# Editing an antibody Fv against a bacterial acyl carrier protein

Target, acyl carrier protein: MDFSQDELKMVRFFVEREGDGILASIREIDFITEGIIDSLDMISLAVFIEKNFGKKLDLTDKNILKAVSRFDSLMSLIGQ

Starting Fv, numbered sequentially along each chain: VH: QVQLVQSGAEVRKPGASTKVSCKASGYLLSLKMIHWVRQAPGQGLEWMGIIYLRSGITTYAQKLQGRVTMTRDTSTSTVYMELSSLRSEDTAVYYCARMLKYNIVTGISSGYWGQGTLVTVSS VL: QSVLTQPSSVSGTPGQRVTISCSGSSSSFERYYINWYQQLPGTAPKLLIYGNNKRLSGVPDRFSGSKSGTSASLAISGLQSEDEADYYCAAADPSINEYVFGGGTKLTVL

Predicted starting complex, target first:
Amino acid sequence: MDFSQDELKMVRFFVEREGDGILASIREIDFITEGIIDSLDMISLAVFIEKNFGKKLDLTDKNILKAVSRFDSLMSLIGQ
Amino acid sequence: QVQLVQSGAEVRKPGASTKVSCKASGYLLSLKMIHWVRQAPGQGLEWMGIIYLRSGITTYAQKLQGRVTMTRDTSTSTVYMELSSLRSEDTAVYYCARMLKYNIVTGISSGYWGQGTLVTVSS
Amino acid sequence: QSVLTQPSSVSGTPGQRVTISCSGSSSSFERYYINWYQQLPGTAPKLLIYGNNKRLSGVPDRFSGSKSGTSASLAISGLQSEDEADYYCAAADPSINEYVFGGGTKLTVL
Repeated sequence: MDFSQDELKMVRFFVEREGDGILASIREIDFITEGIIDSLDMISLAVFIEKNFGKKLDLTDKNILKAVSRFDSLMSLIGQ
Repeated sequence: QVQLVQSGAEVRKPGASTKVSCKASGYLLSLKMIHWVRQAPGQGLEWMGIIYLRSGITTYAQKLQGRVTMTRDTSTSTVYMELSSLRSEDTAVYYCARMLKYNIVTGISSGYWGQGTLVTVSS
Repeated sequence: QSVLTQPSSVSGTPGQRVTISCSGSSSSFERYYINWYQQLPGTAPKLLIYGNNKRLSGVPDRFSGSKSGTSASLAISGLQSEDEADYYCAAADPSINEYVFGGGTKLTVL
């Protein structure tokens, strides 16, 4: 399944940190469980999303934290 | 600094299985994921799959689906790749790799590749 | 057949500039992030360029990557004898959930 334009922009965050091999399974993993995103990465992720999508995330919100842990829910969050 | 050290060369008969090990010299879970790539003699690189080390979740190349299994043992800092129902075209050097890594001070750098394991399938 | 197509060989003389092409058969090729690997004889591959044109730390600046339309290129200026190696382009292909390598290009320095 190809990426949308927004998805192509979002995957840059992951590719620049993990390499583009992660894209083979990016919709199938939980980023927190796998250690792809830790507490320091959350700050960088929030900055990236605000810079590239104009969306300010409240990372103290448990629902937001759950949403960013998986690619499809992260992209749904960005699309709101 | 992490090193990936693979098991030694093997000779197998068609129809057998092989299980190649890849031991990390440091903390395995800090690598997050490991790819497997093979290269038949005189041929190009072929991606086989990826394993995520905390959960054990895998994604395999569709060509190899059903014959390949990747596992890990965090207590021994070792990742395994098993290929079953071997054929002569499976003769190759098999590599484990962390392809790229990020460091907040130095940026993006080449990751870690094992030295390779030659598996020869011959009758 | 490889999704990513490279010439089988390229040659040059010391000091010259050579390019190695990588093209895709997909209409979405221009959306891919192309990486370039160098493989010296008897060794594991080494990443040189990621994200189409981003050079890794420690890679000489005479190596450069570019991408335009349905083609990507690795350029090596000031060619040196130690550049003789096999070179692979590579990319993740999310449509098939695989990472793919090009067929590889043998660079000979004459």

All structures and outcomes here are computed predictions, not measurements.

## Design 1: arginine in place of H:Tyr52

H:Tyr52, in CDR-H2, hydrogen-bonds to Ser25 and lies against Ile29 and Glu34. (H: and L: mark the heavy and light chains; unprefixed residues are the target's.) Our model suggests that arginine here severely hinders recognition of the target. No reliable pose emerges, perhaps because a flexible, charged chain cannot replace the ring. The starting Fv remains the parent, the best design so far.

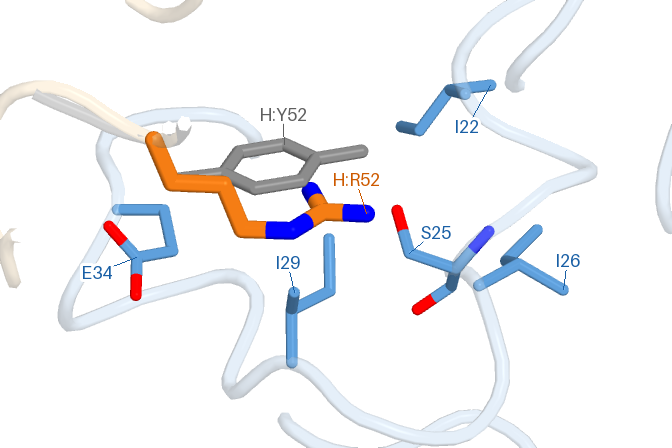
Arginine (orange) in place of H:Tyr52 (gray), overlaid on the parent's pose near target residues Ser25, Ile29 and Glu34 (blue). Only one of the repeated predictions is pictured each time, with dashes for its possible hydrogen bonds; the text goes by what most predictions agree on, which may be fewer bonds.

## Design 2: phenylalanine in place of L:Tyr33

L:Tyr33, in CDR-L1, rests against Arg12. With phenylalanine, predicted binding improves, and this design becomes the parent. The ring keeps Arg12 and adds Val11, Val15, Asp20 and Leu23. Losing the hydroxyl probably lets it settle into this largely nonpolar patch.

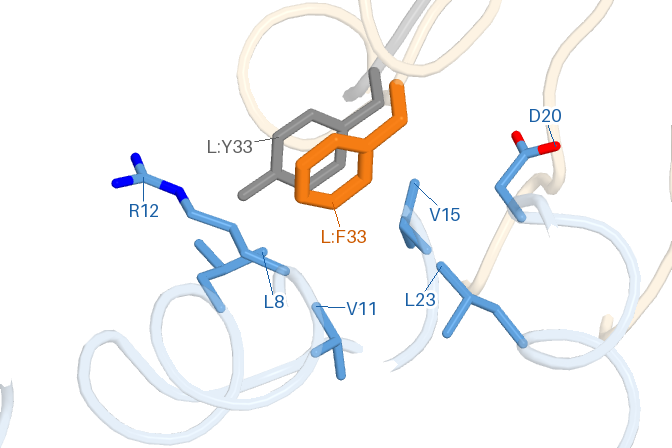
Phenylalanine in place of L:Tyr33, with Val11, Arg12, Val15, Asp20 and Leu23.

## Design 3: lysine in place of H:Tyr52

In the new parent, H:Tyr52 touches Ile22 as well as its earlier partners. If lysine is introduced, the predicted verdict is severe impairment. As with arginine, the model cannot place the binder with confidence. Nearby Glu34 might invite a positive charge, but the ring and its hydrogen bond seem to matter more.

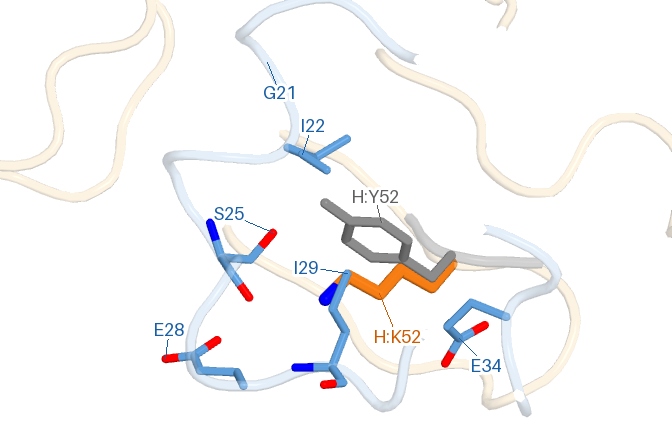
Lysine in place of H:Tyr52, overlaid on the parent's pose near Ile22, Ser25, Ile29 and Glu34.

## Design 4: phenylalanine in place of H:Leu100

H:Leu100, in CDR-H3, sits against Glu18 and Gly19. Swapping in phenylalanine is expected to give a stronger binder, and the edit is carried forward. The ring also reaches Arg17, and its flat face plausibly suits the backbone exposed around Gly19. Elsewhere, the backbone hydrogen bond to Asp20 passes from L:Ala92 to L:Gly51.

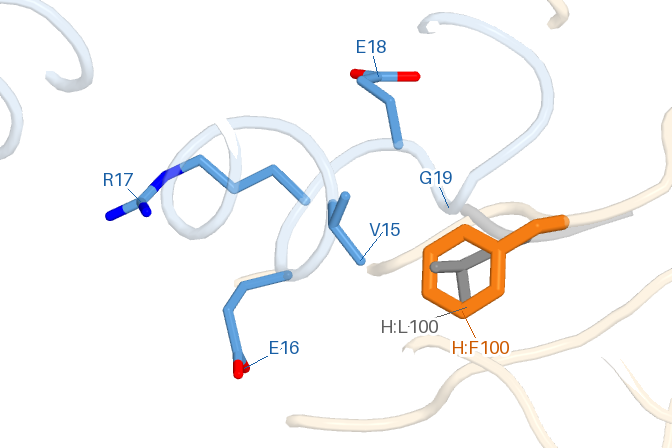
Phenylalanine in place of H:Leu100, with Arg17, Glu18 and Gly19.

## Design 5: glutamine in place of H:Phe100

H:Phe100 now covers Arg17, Glu18 and Gly19. Versus the parent, the glutamine variant is probably the weaker binder. It touches only Gly19, suggesting that a slim, polar side chain covers this stretch poorly.

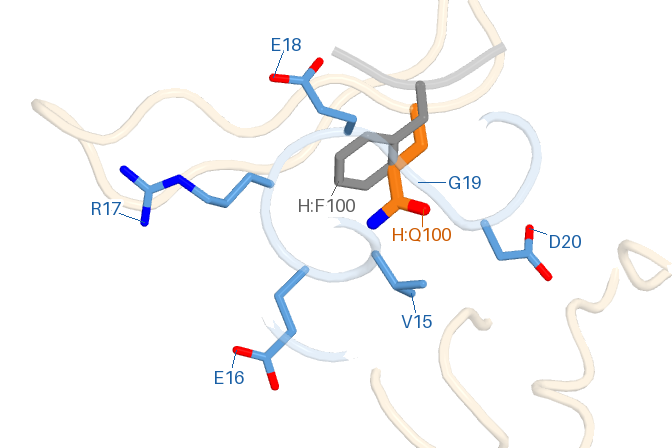
Glutamine in place of H:Phe100, with Arg17, Glu18 and Gly19.

## Design 6: phenylalanine in place of L:Asn97

L:Asn97, in CDR-L3, hydrogen-bonds to Glu28. Our model suggests that phenylalanine greatly hinders recognition. The ring lies against Glu28 without that bond, and a nonpolar group is probably a poor neighbour for the carboxylate.

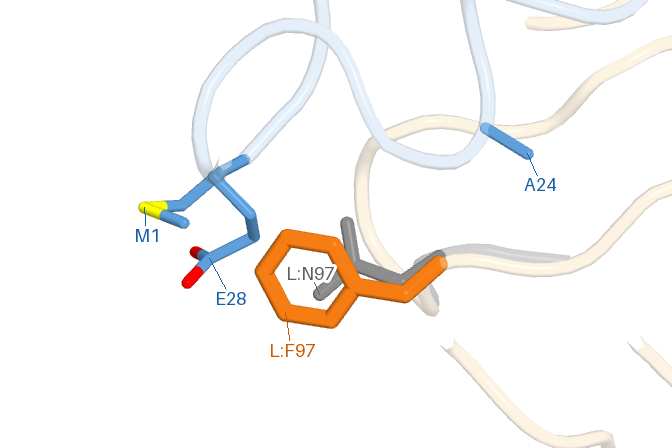
Phenylalanine in place of L:Asn97, with Ala24 and Glu28.

## Design 7: leucine in place of L:Asn97

Leucine is close in size to the asparagine that bonds to Glu28. With this edit, predicted binding suffers badly. Leucine merely touches Glu28, and H:Thr59 loses its own hydrogen bond to that residue. Together, the two variants point to lost polarity more than added bulk.

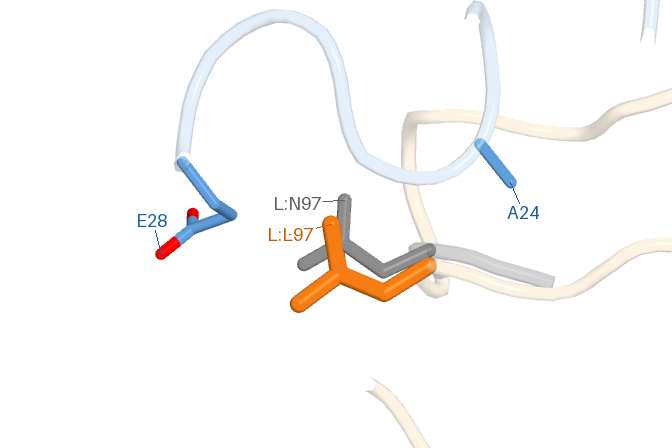
Leucine in place of L:Asn97, with Ala24 and Glu28.

## Design 8: tryptophan in place of H:Phe100

This edit enlarges the ring that spans Arg17 to Gly19. If tryptophan is introduced, the computed verdict is a large impairment. It keeps Glu18 and Gly19 but loses Arg17, so the double ring may be too big to sit as phenylalanine does.

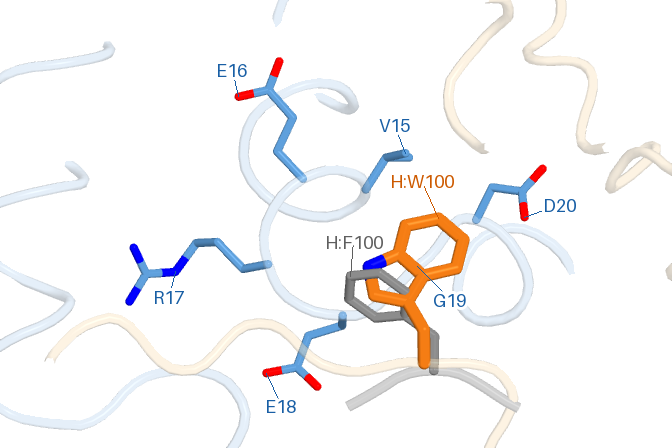
Tryptophan in place of H:Phe100, with Arg17, Glu18 and Gly19.

## Design 9: arginine in place of H:Phe100

Here a positive charge replaces the ring beside Arg17, Glu18 and Gly19. Swapping in arginine is predicted to leave a weaker binder. It hydrogen-bonds to the backbone of Val15 and Glu16, but this apparently does not repay the lost packing. Of the residues tried here, only phenylalanine rests against Arg17.

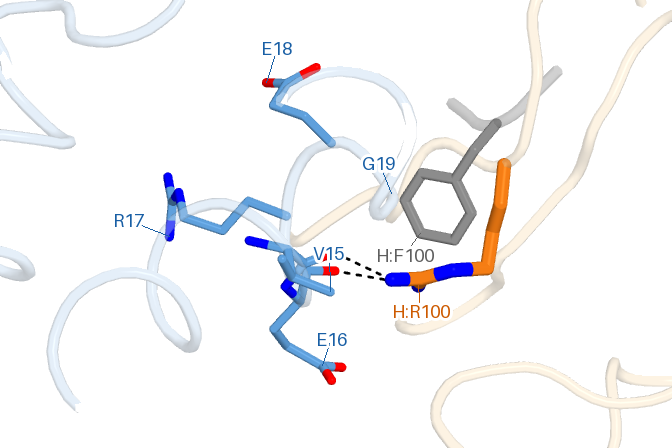
Arginine in place of H:Phe100, with the stretch from Val15 to Gly19.

## Design 10: asparagine in place of L:Ser28

L:Ser28, in CDR-L1, only grazes Asp2. Versus the parent, the asparagine variant is probably an equally good binder, so serine stays. Asparagine is just as peripheral, which likely explains the tie.

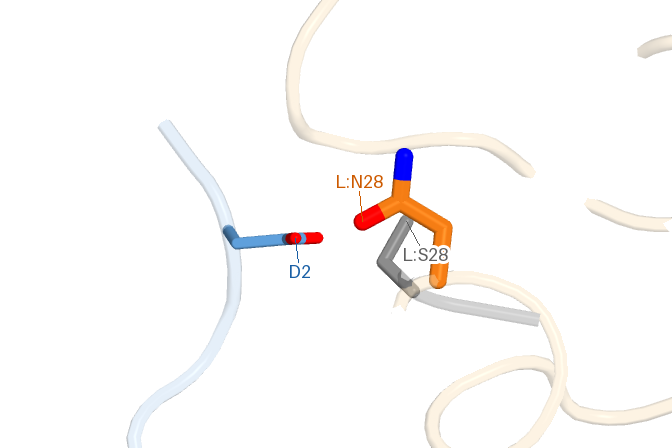
Asparagine in place of L:Ser28, with Asp2.

## Design 11: phenylalanine in place of L:Ala92

L:Ala92, in CDR-L3, touches Leu23 and Ala24. Our model suggests that phenylalanine enhances recognition, and this design becomes the parent. The ring keeps those contacts and reaches Phe3, probably filling nonpolar space that alanine left open. Elsewhere, H:Tyr102 gains a backbone hydrogen bond with Arg17, while H:Thr59 loses its bond to Glu28.

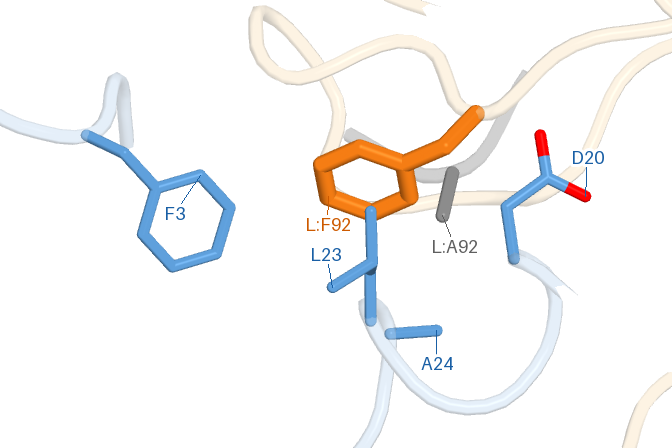
Phenylalanine in place of L:Ala92, with Phe3, Leu23 and Ala24.

## Design 12: aspartate in place of L:Arg31

L:Arg31, in CDR-L1, forms a salt bridge with Asp2, hydrogen-bonds to the Phe3 backbone and leans on Leu8. With aspartate, predicted binding is essentially unaffected, and the parent stands. Only the Leu8 contact survives. The polar bonds may be worth little because the target's N-terminus is likely mobile and exposed to water.

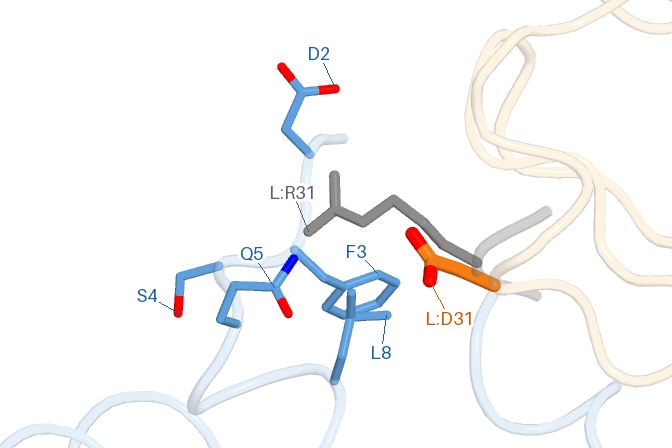
Aspartate in place of L:Arg31, with Asp2, Phe3 and Leu8.

## Design 13: phenylalanine in place of L:Tyr99

L:Tyr99, in CDR-L3, lies over Asp20 and Gly21. If phenylalanine is introduced, the predicted verdict is no real change, so tyrosine stays. The contacts persist, suggesting that the hydroxyl contributes little.

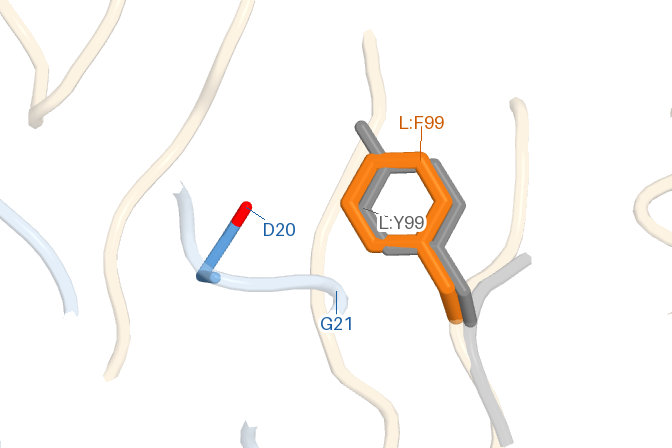
Phenylalanine in place of L:Tyr99, with Asp20 and Gly21.

## Design 14: glycine in place of H:Thr59

H:Thr59, in CDR-H2, touches Ala24 and hydrogen-bonds to Ser25. Swapping in glycine is expected to leave about as good a binder, and the parent is kept. Glycine makes no lasting contact, so the threonine seems dispensable, perhaps because H:Tyr52 also bonds to Ser25.

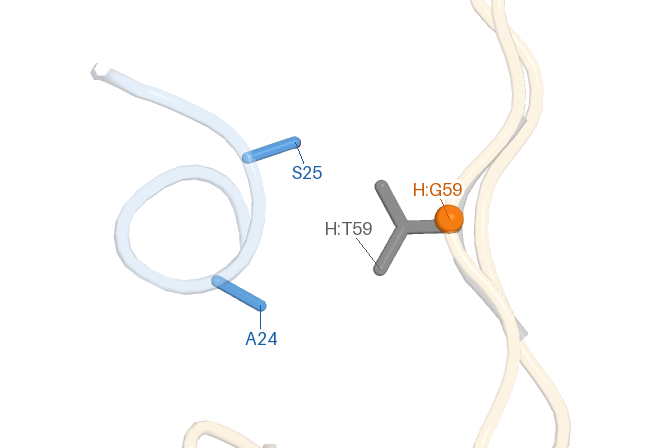
Glycine in place of H:Thr59, with Ala24 and Ser25.

## Design 15: serine in place of L:Arg31

A small, neutral residue now replaces the arginine that engages Asp2, Phe3 and Leu8. Versus the parent, this variant probably binds about equally well, so arginine stays. Like aspartate, serine keeps only Leu8, and charge seems unimportant here.

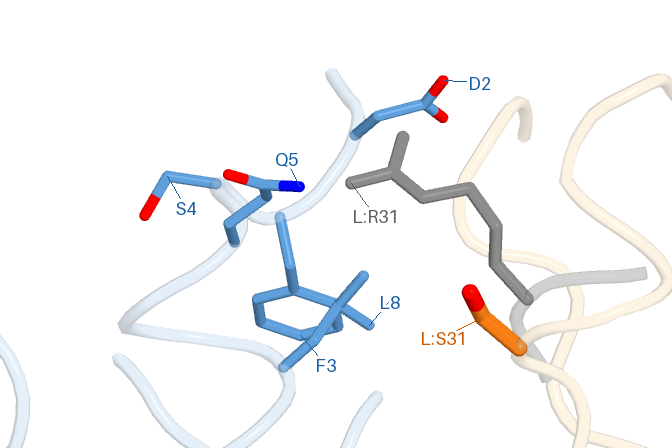
Serine in place of L:Arg31, with Asp2, Phe3 and Leu8.

## Design 16: serine in place of L:Asn35

L:Asn35, in CDR-L1, hydrogen-bonds to Asp20. Our model suggests that serine does not appreciably affect recognition, and the parent is unchanged. The shorter side chain hardly reaches Asp20; the contacts do not explain why losing the bond costs so little.

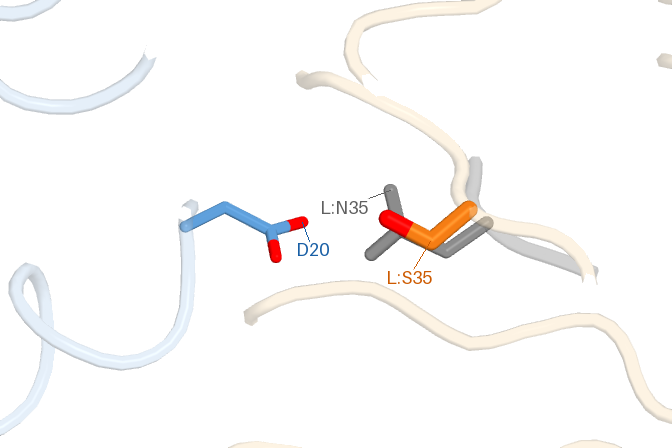
Serine in place of L:Asn35, with Asp20.

## Design 17: lysine in place of H:Arg54

H:Arg54, in CDR-H2, rests against Glu34. With lysine, predicted binding is much the same, so arginine is retained. Lysine touches Thr33 instead. Neither forms a salt bridge, and either long, positive side chain seems to serve.

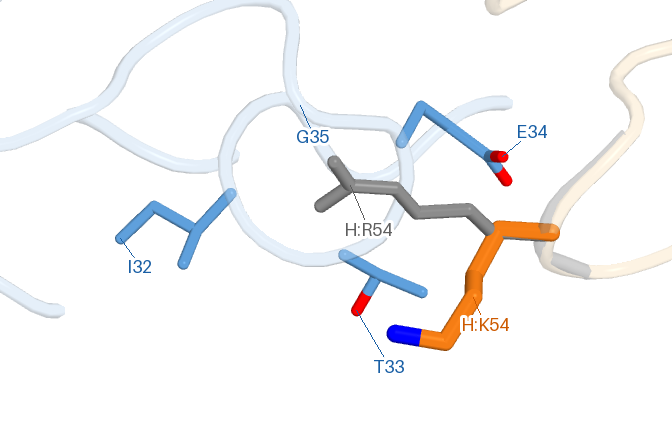
Lysine in place of H:Arg54, with Thr33 and Glu34.

## The resulting Fv

The best overall is design 11, with phenylalanine in place of L:Tyr33, H:Leu100 and L:Ala92. It is predicted to bind far better than the starting Fv, with a confidently modelled interface.

Its sequence: VH: QVQLVQSGAEVRKPGASTKVSCKASGYLLSLKMIHWVRQAPGQGLEWMGIIYLRSGITTYAQKLQGRVTMTRDTSTSTVYMELSSLRSEDTAVYYCARMFKYNIVTGISSGYWGQGTLVTVSS VL: QSVLTQPSSVSGTPGQRVTISCSGSSSSFERYFINWYQQLPGTAPKLLIYGNNKRLSGVPDRFSGSKSGTSASLAISGLQSEDEADYYCAAFDPSINEYVFGGGTKLTVL

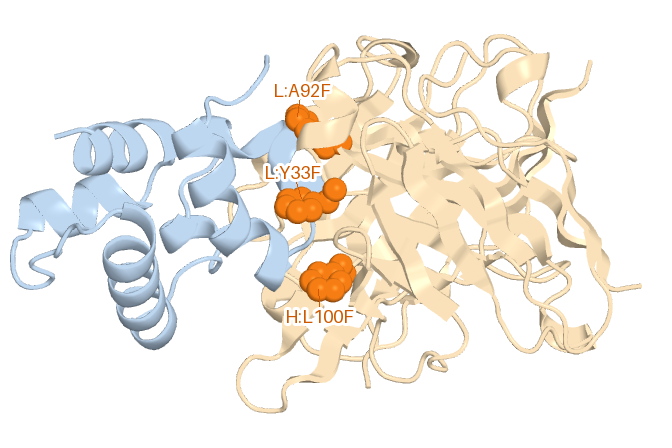
The whole final complex, with the target pale blue, the binder pale orange and the changed side chains as orange spheres.

## What this target wants from a binder

The predictions favor well-fitted phenylalanine rings at three sites: L:33 against Arg12 and Val15, L:92 against Phe3, Leu23 and Ala24, and H:100 over Arg17 to Gly19. Fit appears specific at H:100, where leucine, glutamine, arginine and especially tryptophan fare worse.

They also favor keeping H:Tyr52 against Ser25, Ile29 and Glu34, and a hydrogen-bonding residue at L:97, where asparagine bonds to Glu28 or, in the final model, the Ala24 backbone. Avoid arginine or lysine at H:52, and leucine or phenylalanine at L:97.

Salt bridges from H:Lys32 and H:Arg98 to Glu18, and from L:Lys54 to Glu16, persist in the final model but were never tested. L:28, L:31, L:35, L:99, H:54 and H:59 tolerate the edits tried, even where a polar bond is lost. Every predicted gain comes from a nonpolar ring that extends contact with the target.